The binder covers a surface built mostly from helices. At its middle lies a shallow, largely nonpolar patch around L82, A85 and A89, edged by the polar residues N81, H86 and S88. Charge surrounds it: R47 and W73 on one side, D79 and E84 along another, and a strongly basic strip of R91, K92 and K93 running towards A96. A good partner must fill the middle and answer the charges at the rim.

The target is an OmpR/PhoB-type domain-containing protein from Streptomyces, and domains of this family typically bind DNA. Its sequence, which may be one domain of the protein, is:

Target: MLVARLRALARRAAAVAPPVLAGSDLSLDVAGRVCRRAGARVELTPREFAVLELLARRAGQAVSKTDLLYHAWPDEAVDPNLVEAHVSALRKKVDAAFHRKSLQTVRGIGYRLVDDRERD

The binder is an 87-residue minibinder that meets the target with helices 1 and 4.

Starting design: HNSYAERERLNEMMAVELVKVFHKIEEEKMDKKEMKKEFEKFLEKFKDKLGKKYEPVKKIMDEFLASEIEEIDEDFKYELLTVILEQ

The two are predicted to dock like this:
């Protein structure tokens, strides 16, 4: 009986894609490859989604350009400036379009995703 | 037929080169006359590869050069890079 109750709780938790950070209006459904900000679906390319996915998985932490490159361009020998280009495109789509500044550059390290708004 | 992947690689190559232009402008603290030369070099180098993107990219660059804004900022960069990276 207790195991069934624990599984029911786990199913409820898995039924809704959690926000990237507690109280944030940004969410990623990794399995469905759907990004939402402020309830609106944000259309991302596969590379943009992959970059944002790692930043979201490590939300609040600086993620190196090398880690982002390995995650979004696996088994490819590409220029690290490619990460900068895609983070710039992400800023337009998930920040500027919503008047937010959640994608931070961490000088000398990489990038960080944060919650840039105060709680209501 | 894998034209999406070939176009993606081309777009990414151009985006990398554009990011290098931004870095050069910022490191050398270029004025708008110097920036204009760098933008023209980029546009000439990639004219054929840009195709339909040539005019929108040139327009964004020309509007910045004509504006009161003296330094490239995040808005300028992401407007250009979004155009470059779109299929």
């Amino acid at each position: 009986m207790l195991v069934a109750r624990l599984r029911a709780l786990a199913r409820r938790a898995a039924a809704v894609a959690p926000p990237v950070l507690a109280g944030s209006d940004l969410s990623l459904d990794v399995a469905g490859r759907v990004c939402r900000r402020a309830g609106a679906r944000v259309e991302l390319t596969p590379r943009e989604f992959a970059v944002l996915e790692l930043l979201a998985r490590r939300a609040g932490q600086a993620v190196s350009k090398t880690d982002l490159l390995y995650h979004a361009w696996p088994d490819e020998a590409v220029d690290p400036n490619l990460v900068e280009a895609h983070v710039s495109a992400l800023r337009k789509k998930v920040d500027a379009a919503f008047h937010r500044k959640s994608l931070q550059t961490v000088r000398g390290i990489g990038y960080r995703l944060v919650d840039d708004r105060e709680r209501d | 037929h894998n034209s999406y992947a070939e176009r993606e690689r081309l777009n990414e190559m151009m985006a990398v080169e554009l990011v290098k232009v931004f870095h050069k402008i910022e490191e050398e603290k270029m004025d708008k006359k110097e920036m204009k030369k760098e933008f023209e070099k980029f546009l000439e180098k990639f004219k054929d590869k840009l195709g339909k993107k040539y005019e929108p990219v040139k327009k964004i660059m020309d509007e910045f050069l004509a504006s009161e804004i003296e330094e490239i900022d995040e808005d300028f960069k992401y407007e250009l890079l979004t155009v470059i990276l779109e299929q």

On helix 1, the binder's E8 and E12 form salt bridges with the target's R47, and E12 also hydrogen-bonds to W73. V16 and V19 rest against D79, N81, L82, E84 and A85, K20 pairs with D79, and H23 hydrogen-bonds to E84. On helix 4, E74 pairs with R91 and E79 with K92, while Y78, L81, T82 and L85 lie along the helix that runs from A85 to A96. At the binder's end, E86 pairs with K93.

The structures below are modelled and the outcomes computed from them, so each effect on binding is a prediction, not a measurement. Each step tests a change on the template, the best design so far.

**Step 1: position 27**

The substitution is E to D at position 27, on the binder's helix 1. E27 has no steady contact with the target. Both residues are acidic, and D is shorter by one carbon.

Benchmarked against the template, the E to D variant is predicted to rank higher for binding, and it becomes the new template. D27 touches nothing on the target either. The one new feature is the binder's E12 coming close to the target's E76, a pairing of like charges that should not help. The contacts do not explain this gain.

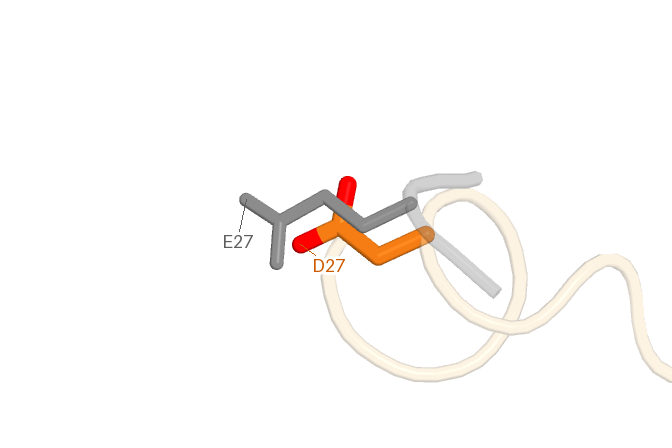
E to D at position 27, with the old side chain in gray and the new one in orange; no target residue, which would be blue, is close enough to be drawn. Dashes in these pictures mark polar contacts in a single prediction; a bond that most other predictions lack is treated as absent in the text.

**Step 2: position 79**

The same exchange, E to D, is made at position 79 on helix 4. E79 lies against the target's K92 and forms a salt bridge with it.

When E to D is modelled here, the complex with the target is strongly destabilized, and the template stays as it was. D79 keeps the salt bridge but loses the packing against K92, and the neighbouring Y78 loses its contact with A96. The likely reason is length: the shorter side chain keeps the charge but covers less of the lysine.

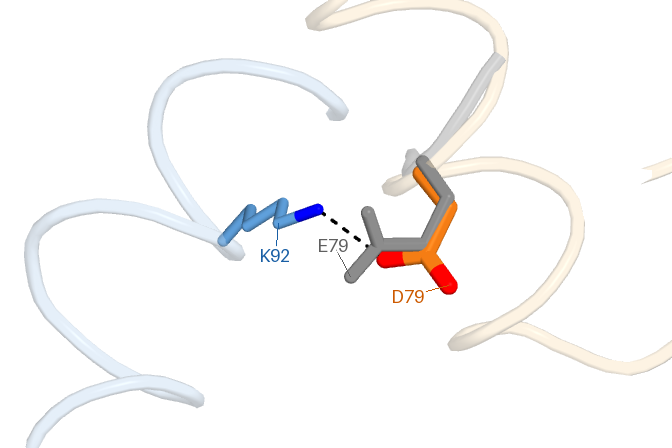
E to D at position 79, beside the target's K92.

**Step 3: positions 9 and 79**

Two substitutions come together: R to K at position 9 on helix 1, and E to Y at position 79 on helix 4. R9 forms a salt bridge with the target's E76, and E79 has the K92 contacts described above.

Assuming the binder acquires both, the complex with the target is predicted to be much less stable, so neither is kept. The model does not place this variant reliably enough to read its contacts. K9 keeps the positive charge while Y79 gives up a negative one, but the pair was tested as a unit and the loss cannot be divided between them.

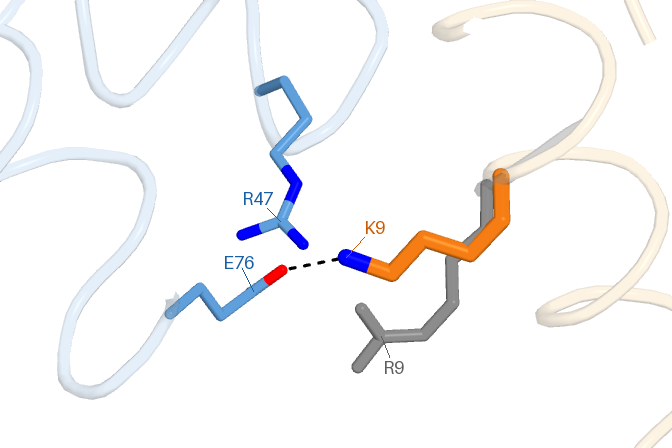
R to K at position 9, near the target's R47 and E76.

**Step 4: positions 8 and 81**

Here E becomes N at position 8 on helix 1, and L becomes E at position 81 on helix 4. E8 forms a salt bridge with the target's R47. L81 sits against A85, in the nonpolar middle of the site.

Flag on E to N with L to E: a large predicted loss of affinity. The template is unchanged. No trustworthy placement emerges, so the new contacts are unknown. One substitution removes a charge that faces an arginine, and the other puts a charge beside an alanine. Either could be costly, and this step cannot say which matters.

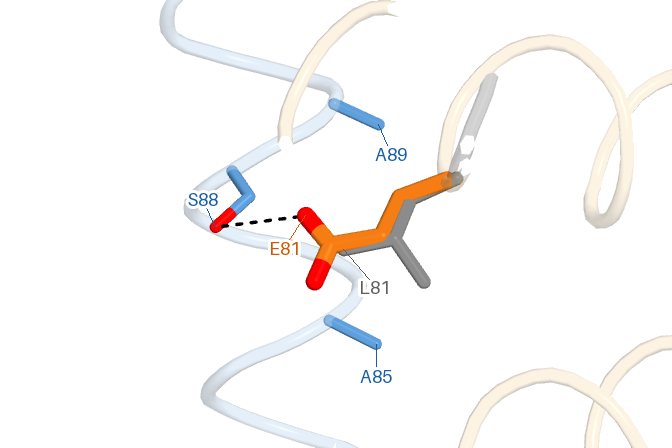
L to E at position 81, near the target's A85, S88 and A89.

**Step 5: position 12**

The substitution is E to A at position 12, on helix 1. E12 is one of the busiest residues in the interface: it has a salt bridge with the target's R47, a hydrogen bond to W73, and packing against L82 and H86. It also sits near the like-charged E76.

Benchmarked against the template, the E to A variant is predicted to rank far lower for binding, and it is dropped. Its pose is too uncertain to list contacts. Because this change was made alone, the loss belongs to position 12. Alanine's small, uncharged side chain can supply neither the salt bridge nor the hydrogen bond, which is probably why it fails.

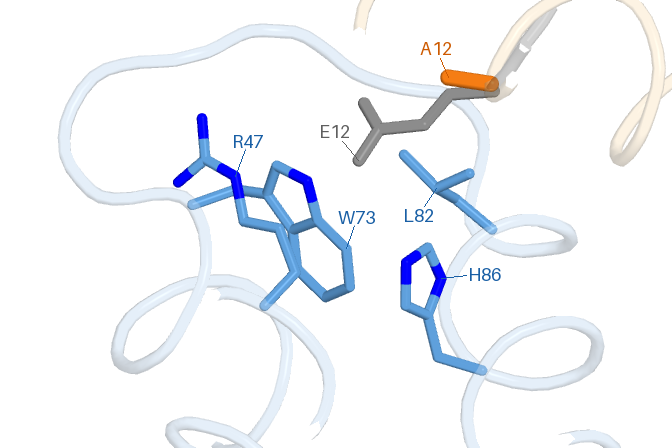
E to A at position 12, among the target's R47, W73, L82 and H86.

**Step 6: positions 4 and 85**

Y to F at position 4 on helix 1 is combined with L to I at position 85 on helix 4. Y4 rests on the target's P46, and L85 covers A85 and H86.

When the two are modelled together, the complex with the target is strongly destabilized, and the template stands. The variant's contacts cannot be read with confidence. Both changes look mild: F is Y without its hydroxyl, and I is L with its branch moved. The result shows that the pair is poorly tolerated, not which member is at fault.

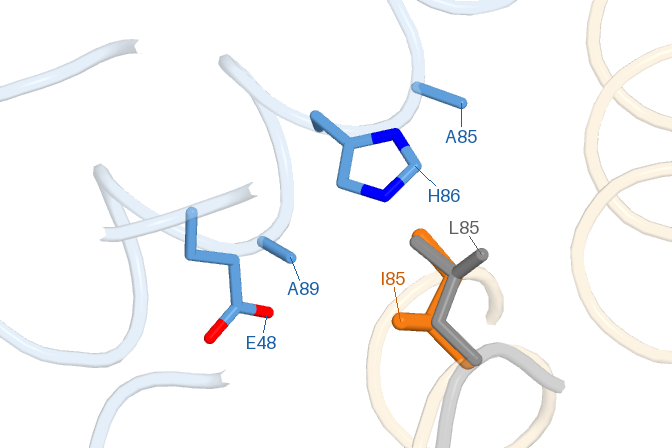
L to I at position 85, near the target's E48, A85, H86 and A89.

**Step 7: position 78**

The substitution is Y to K at position 78, on helix 4. Y78 spreads over the target's S88, R91, K92 and A96.

Assuming the binder acquires K78, the complex with the target is predicted to be less stable, and Y78 is retained. K78 still lies along R91 and K92 but no longer reaches S88 or A96. A likely cost is electrostatic, since a positive side chain now lies against two positive residues.

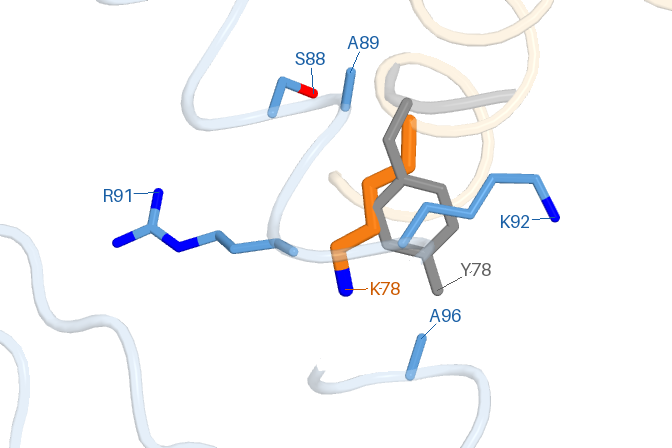
Y to K at position 78, over the target's S88, A89, R91, K92 and A96.

**Step 8: positions 19 and 78**

V to I at position 19 on helix 1 is paired with Y to L at position 78 on helix 4. V19 nestles against the target's N81, E84 and A85, while Y78 has the broad contacts just described.

Flag on V to I with Y to L: a large predicted loss of affinity, and neither is carried forward. No dependable pose is available. I19 adds one carbon to a contact that is already close, and L78 gives up an aromatic ring, but the responsibility cannot be assigned.

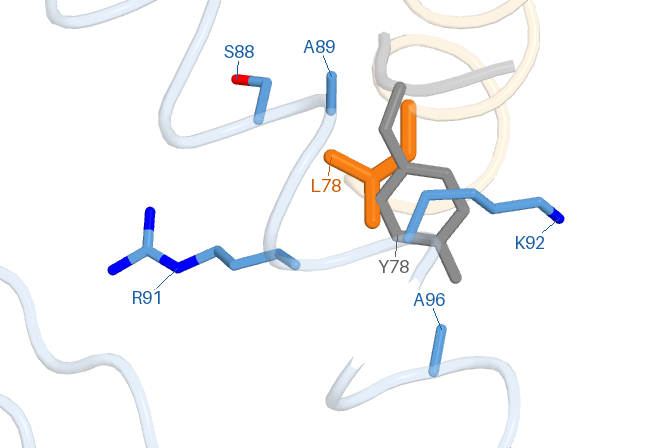
Y to L at position 78, near the target's S88, A89, R91, K92 and A96.

**Step 9: position 19**

Position 19 is now changed alone, from V to E. The residue being replaced is the same small, nonpolar one that touches the target's N81, E84 and A85.

Benchmarked against the template, the V to E variant is predicted to rank far lower for binding, so V19 stays. Its own pose is not reliable enough to describe. The likely problem is charge: E19 would place a negative group in a spot that borders the target's own E84.

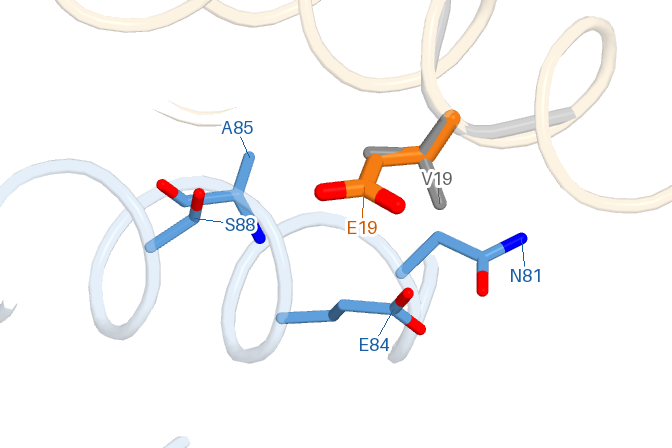
V to E at position 19, laid onto the earlier design's pose beside the target's N81, E84, A85 and S88.

**Step 10: position 81**

The substitution is L to F at position 81, on helix 4. L81 touches only A85 on the target.

When L to F is modelled, the complex with the target is stabilized, and F81 enters the template. F81 keeps the contact with A85 and adds one with S88. The larger, still nonpolar side chain probably covers more of this shallow surface.

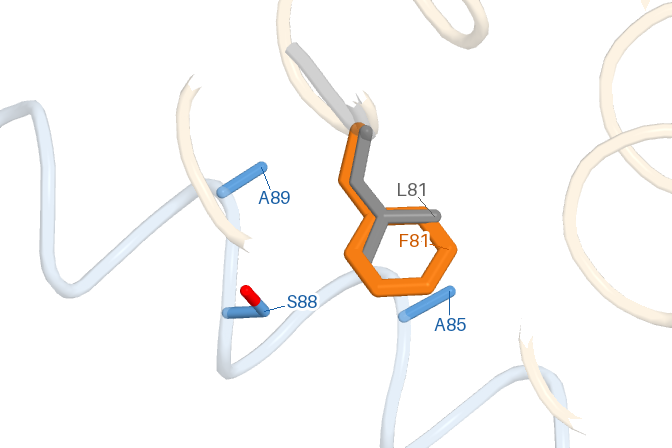
L to F at position 81, against the target's A85, S88 and A89.

**Step 11: positions 77 and 78**

Two neighbours on helix 4 change together: K to H at position 77 and Y to S at position 78. K77 only grazes the target's S88. Y78 makes a backbone hydrogen bond to S88 and packs against S88, K92 and A96.

Assuming the binder acquires both, the complex with the target is predicted to be more stable, and the pair joins the template. H77 now hydrogen-bonds to S88 through both its backbone and its side chain. S78 keeps its backbone hydrogen bond to S88 and its contact with K92, but loses the rest. Elsewhere, H23 gains packing against E84, while E79 loses both its packing and its salt bridge with K92. The new polar contacts at S88 may outweigh those losses, though the credit belongs to the pair.

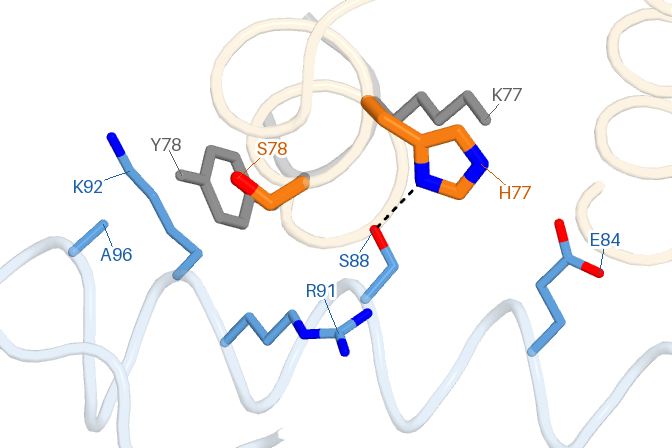
K to H at position 77 and Y to S at position 78, near the target's E84, S88, R91, K92 and A96.

**Step 12: position 20**

The substitution is K to L at position 20, on helix 1. In the current template K20 only brushes the target's D79 and N81, without the salt bridge to D79 seen in the starting design.

Flag on K to L: a possible no-op for affinity, by prediction. The template is kept. L20 has an equally light touch, on N81 alone. With so little contact before or after, there was probably little to lose.

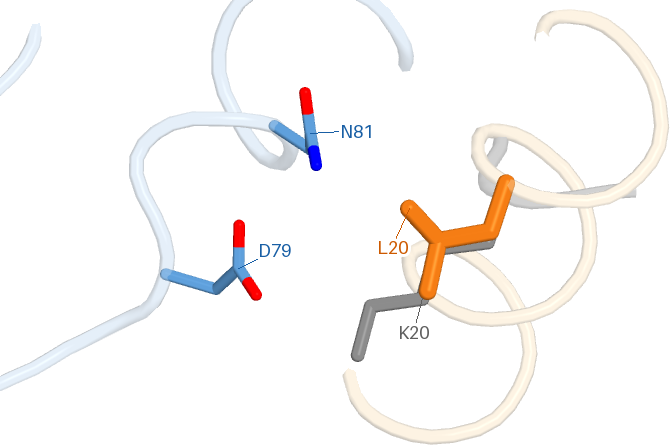
K to L at position 20, near the target's D79 and N81.

**Step 13: position 82**

T becomes V at position 82, on helix 4. T82 packs against the target's K92.

Benchmarked against the template, the T to V variant is predicted to rank about equally for binding, and T82 remains. V82 reaches A89 and K93 as well as K92, and the binder's E12 gains packing against W73. In exchange, H77 loses its backbone hydrogen bond to S88. These gains and losses may roughly cancel.

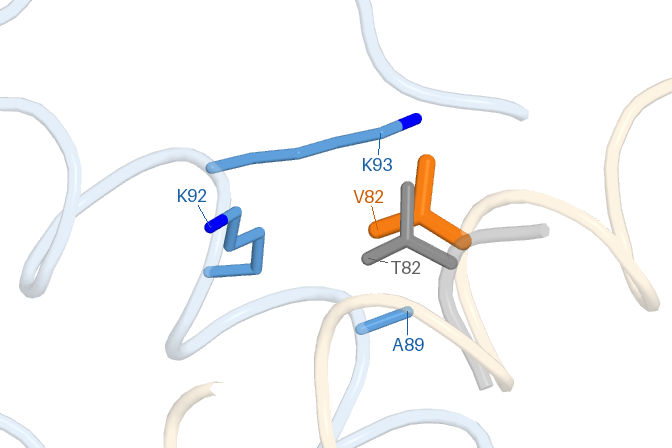
T to V at position 82, near the target's A89, K92 and K93.

**Step 14: positions 16 and 85**

V to L at position 16 on helix 1 is combined with L to K at position 85 on helix 4. V16 touches the target's D79 and L82, and L85 covers A85 and H86.

When both are modelled, the complex with the target is strongly destabilized, and neither is adopted. L16 keeps its contacts and adds N81. K85 forms a salt bridge with E48, hydrogen-bonds to H86 and packs against E48, H86 and A89, but it leaves A85. Other contacts disappear too: E8 with R47, E12 with H86, and V19 with A85. New polar contacts evidently need not repay disturbed packing, though the two changes cannot be separated.

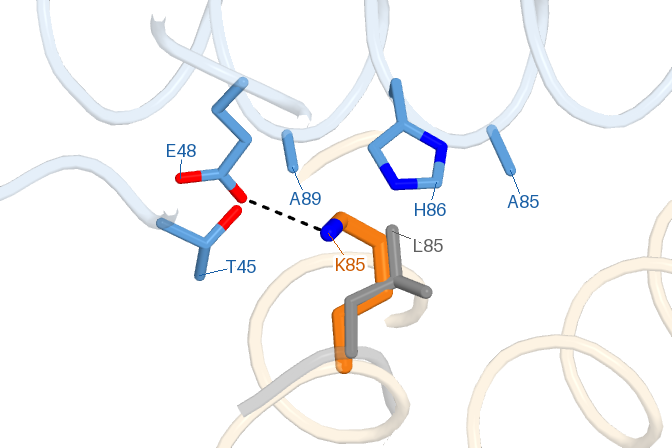
L to K at position 85, near the target's T45, E48, A85, H86 and A89.

**Step 15: position 85**

Position 85 is now changed alone, from L to Y. The starting contacts are again with the target's A85 and H86.

Assuming the binder acquires Y85, the complex with the target is predicted to be much less stable, and L85 is kept. Y85 actually gains contacts, adding A89 and a hydrogen bond to H86, and H77 gains a hydrogen bond to E84. But E8 loses its packing against R47, and E12 loses its packing against H86. The bulkier side chain may fit only by disturbing its neighbours.

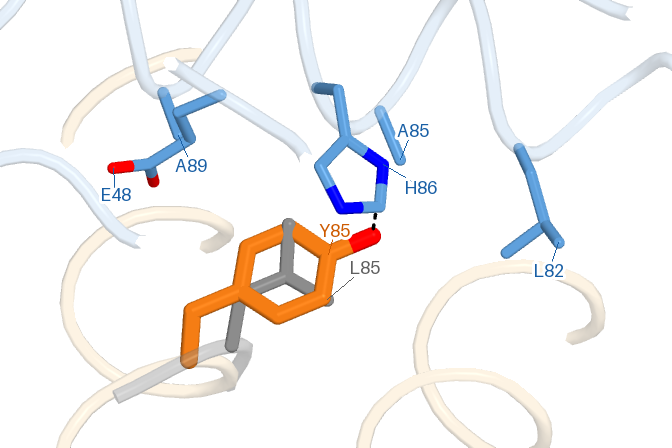
L to Y at position 85, near the target's E48, L82, A85, H86 and A89.

**Step 16: position 74**

The substitution is E to R at position 74, on helix 4, a full reversal of charge. E74 packs against the target's R91 and forms a salt bridge with it.

Flag on E to R: a possible no-op for affinity, by prediction. The template does not change. R74 still packs against R91, but the salt bridge has become a meeting of like charges. That should be unfavourable, so the contacts do not explain why the outcome is neutral.

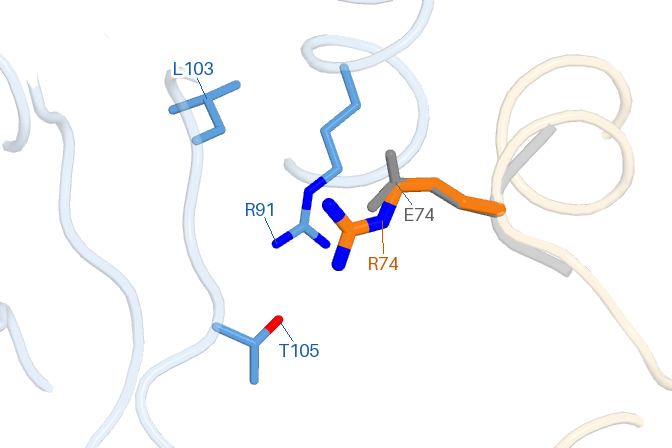
E to R at position 74, near the target's R91, L103 and T105.

**Step 17: position 8**

E becomes I at position 8, on helix 1. E8 packs against the target's R47 and shares a salt bridge with it.

Benchmarked against the template, the E to I variant is predicted to rank about equally for binding, and E8 stays. I8 makes no steady contact with the target, while Q87, at the binder's end, picks up packing against T45. The salt bridge from position 8 seems to contribute little here, perhaps because E12 also pairs with R47.

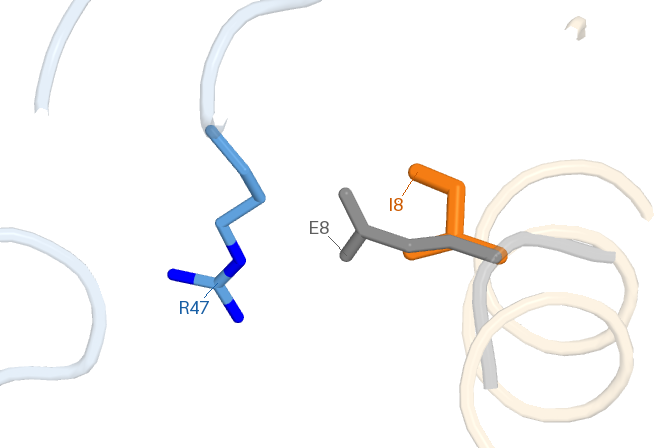
E to I at position 8, near the target's R47.

**Step 18: position 81**

The substitution is F to Y at position 81, which adds a single hydroxyl to the ring. F81 packs against the target's A85 and S88.

When F to Y is modelled, the complex with the target is strongly destabilized, and F81 remains. Y81 touches the same two residues. Around it, S78 gains side-chain hydrogen bonds to both the backbone and the side chain of S88, while H77 loses both of its hydrogen bonds there. The added polar group probably suits this nonpolar spot poorly.

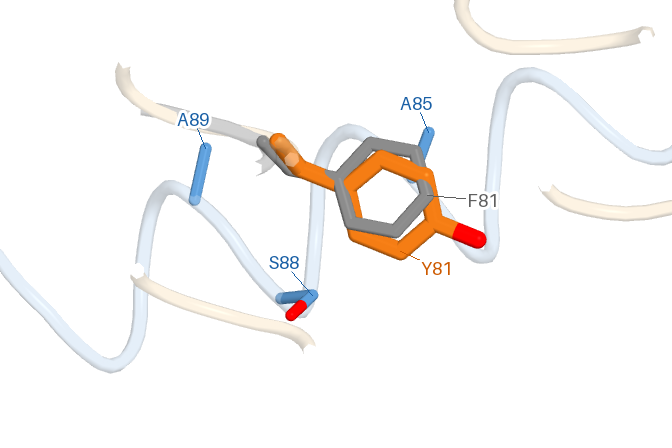
F to Y at position 81, against the target's A85, S88 and A89.

**Step 19: position 77**

H becomes F at position 77, on helix 4. H77 hydrogen-bonds to the target's S88 through both its backbone and its side chain.

Assuming the binder acquires F77, the complex with the target is predicted to be much less stable, and H77 is retained. F77 packs against E84 and S88 and keeps the backbone hydrogen bond, but the side-chain one is gone, and H23 loses its packing against E84. The likely reason is polarity, since phenylalanine's side chain cannot replace that hydrogen bond.

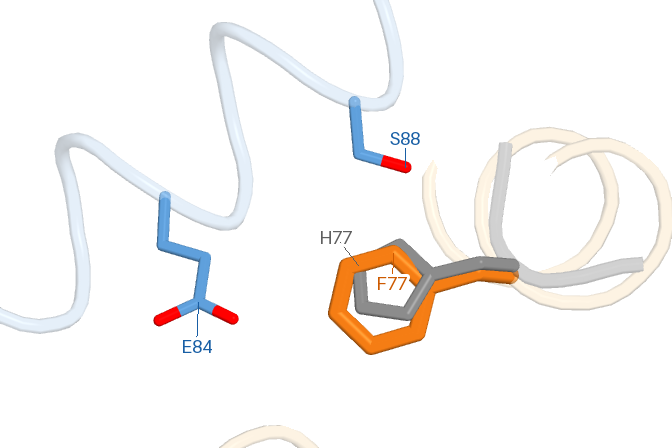
H to F at position 77, near the target's E84 and S88.

**The resulting design**

The best design is the template from step 11. It carries four substitutions: E to D at 27, K to H at 77, Y to S at 78 and L to F at 81. It is predicted to bind far better than the starting design, and its modelled interface is confident.

Final design: HNSYAERERLNEMMAVELVKVFHKIEDEKMDKKEMKKEFEKFLEKFKDKLGKKYEPVKKIMDEFLASEIEEIDEDFHSELFTVILEQ

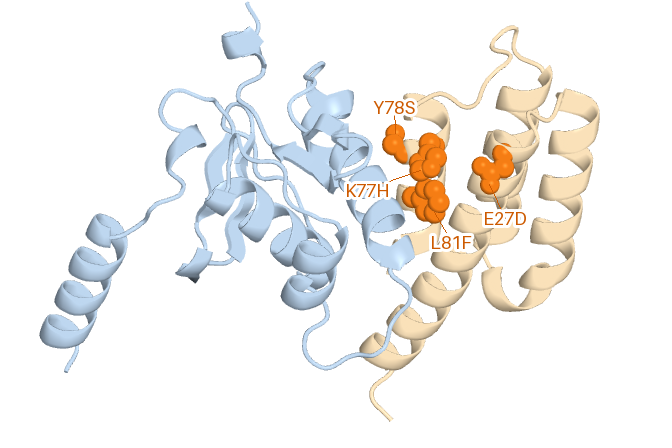
The whole final complex, with the target in pale blue, the binder in pale orange, and the side chains that differ from the start as orange spheres.

**What this target wants from a binder**

The predictions favor a nonpolar center with selected polar contacts around it. Opposite A85 and S88, position 81 favors a flat, fully nonpolar ring: F improves on L, and Y is much worse than F. A charged E there also fared badly, but alongside another change. Position 85 favors L against A85 and H86. Y alone is much worse, and I and K failed only in company. Position 19 favors a small nonpolar residue such as V, and an acid beside E84 is best avoided.

Among the polar positions, E12 is the clearest to keep, as its acid answers R47 and W73 together. Position 77 favors H, which can hydrogen-bond to S88, over F. Position 78 favors S when H is beside it, while K against the basic strip is disfavored. At position 79, E was clearly better than D in an early template, yet its contact with K92 is absent from the final model, so its present role is uncertain.

Positions 8, 20, 74 and 82 tolerated the single changes tried, which makes them reasonable places to vary. Positions 4, 9 and 16 changed only alongside others and remain open questions. The gain at position 27 has no visible cause in the contacts and is not a rule to generalize. The broader lesson is that counting contacts is not enough: Y85 gained several and was still predicted to be much worse.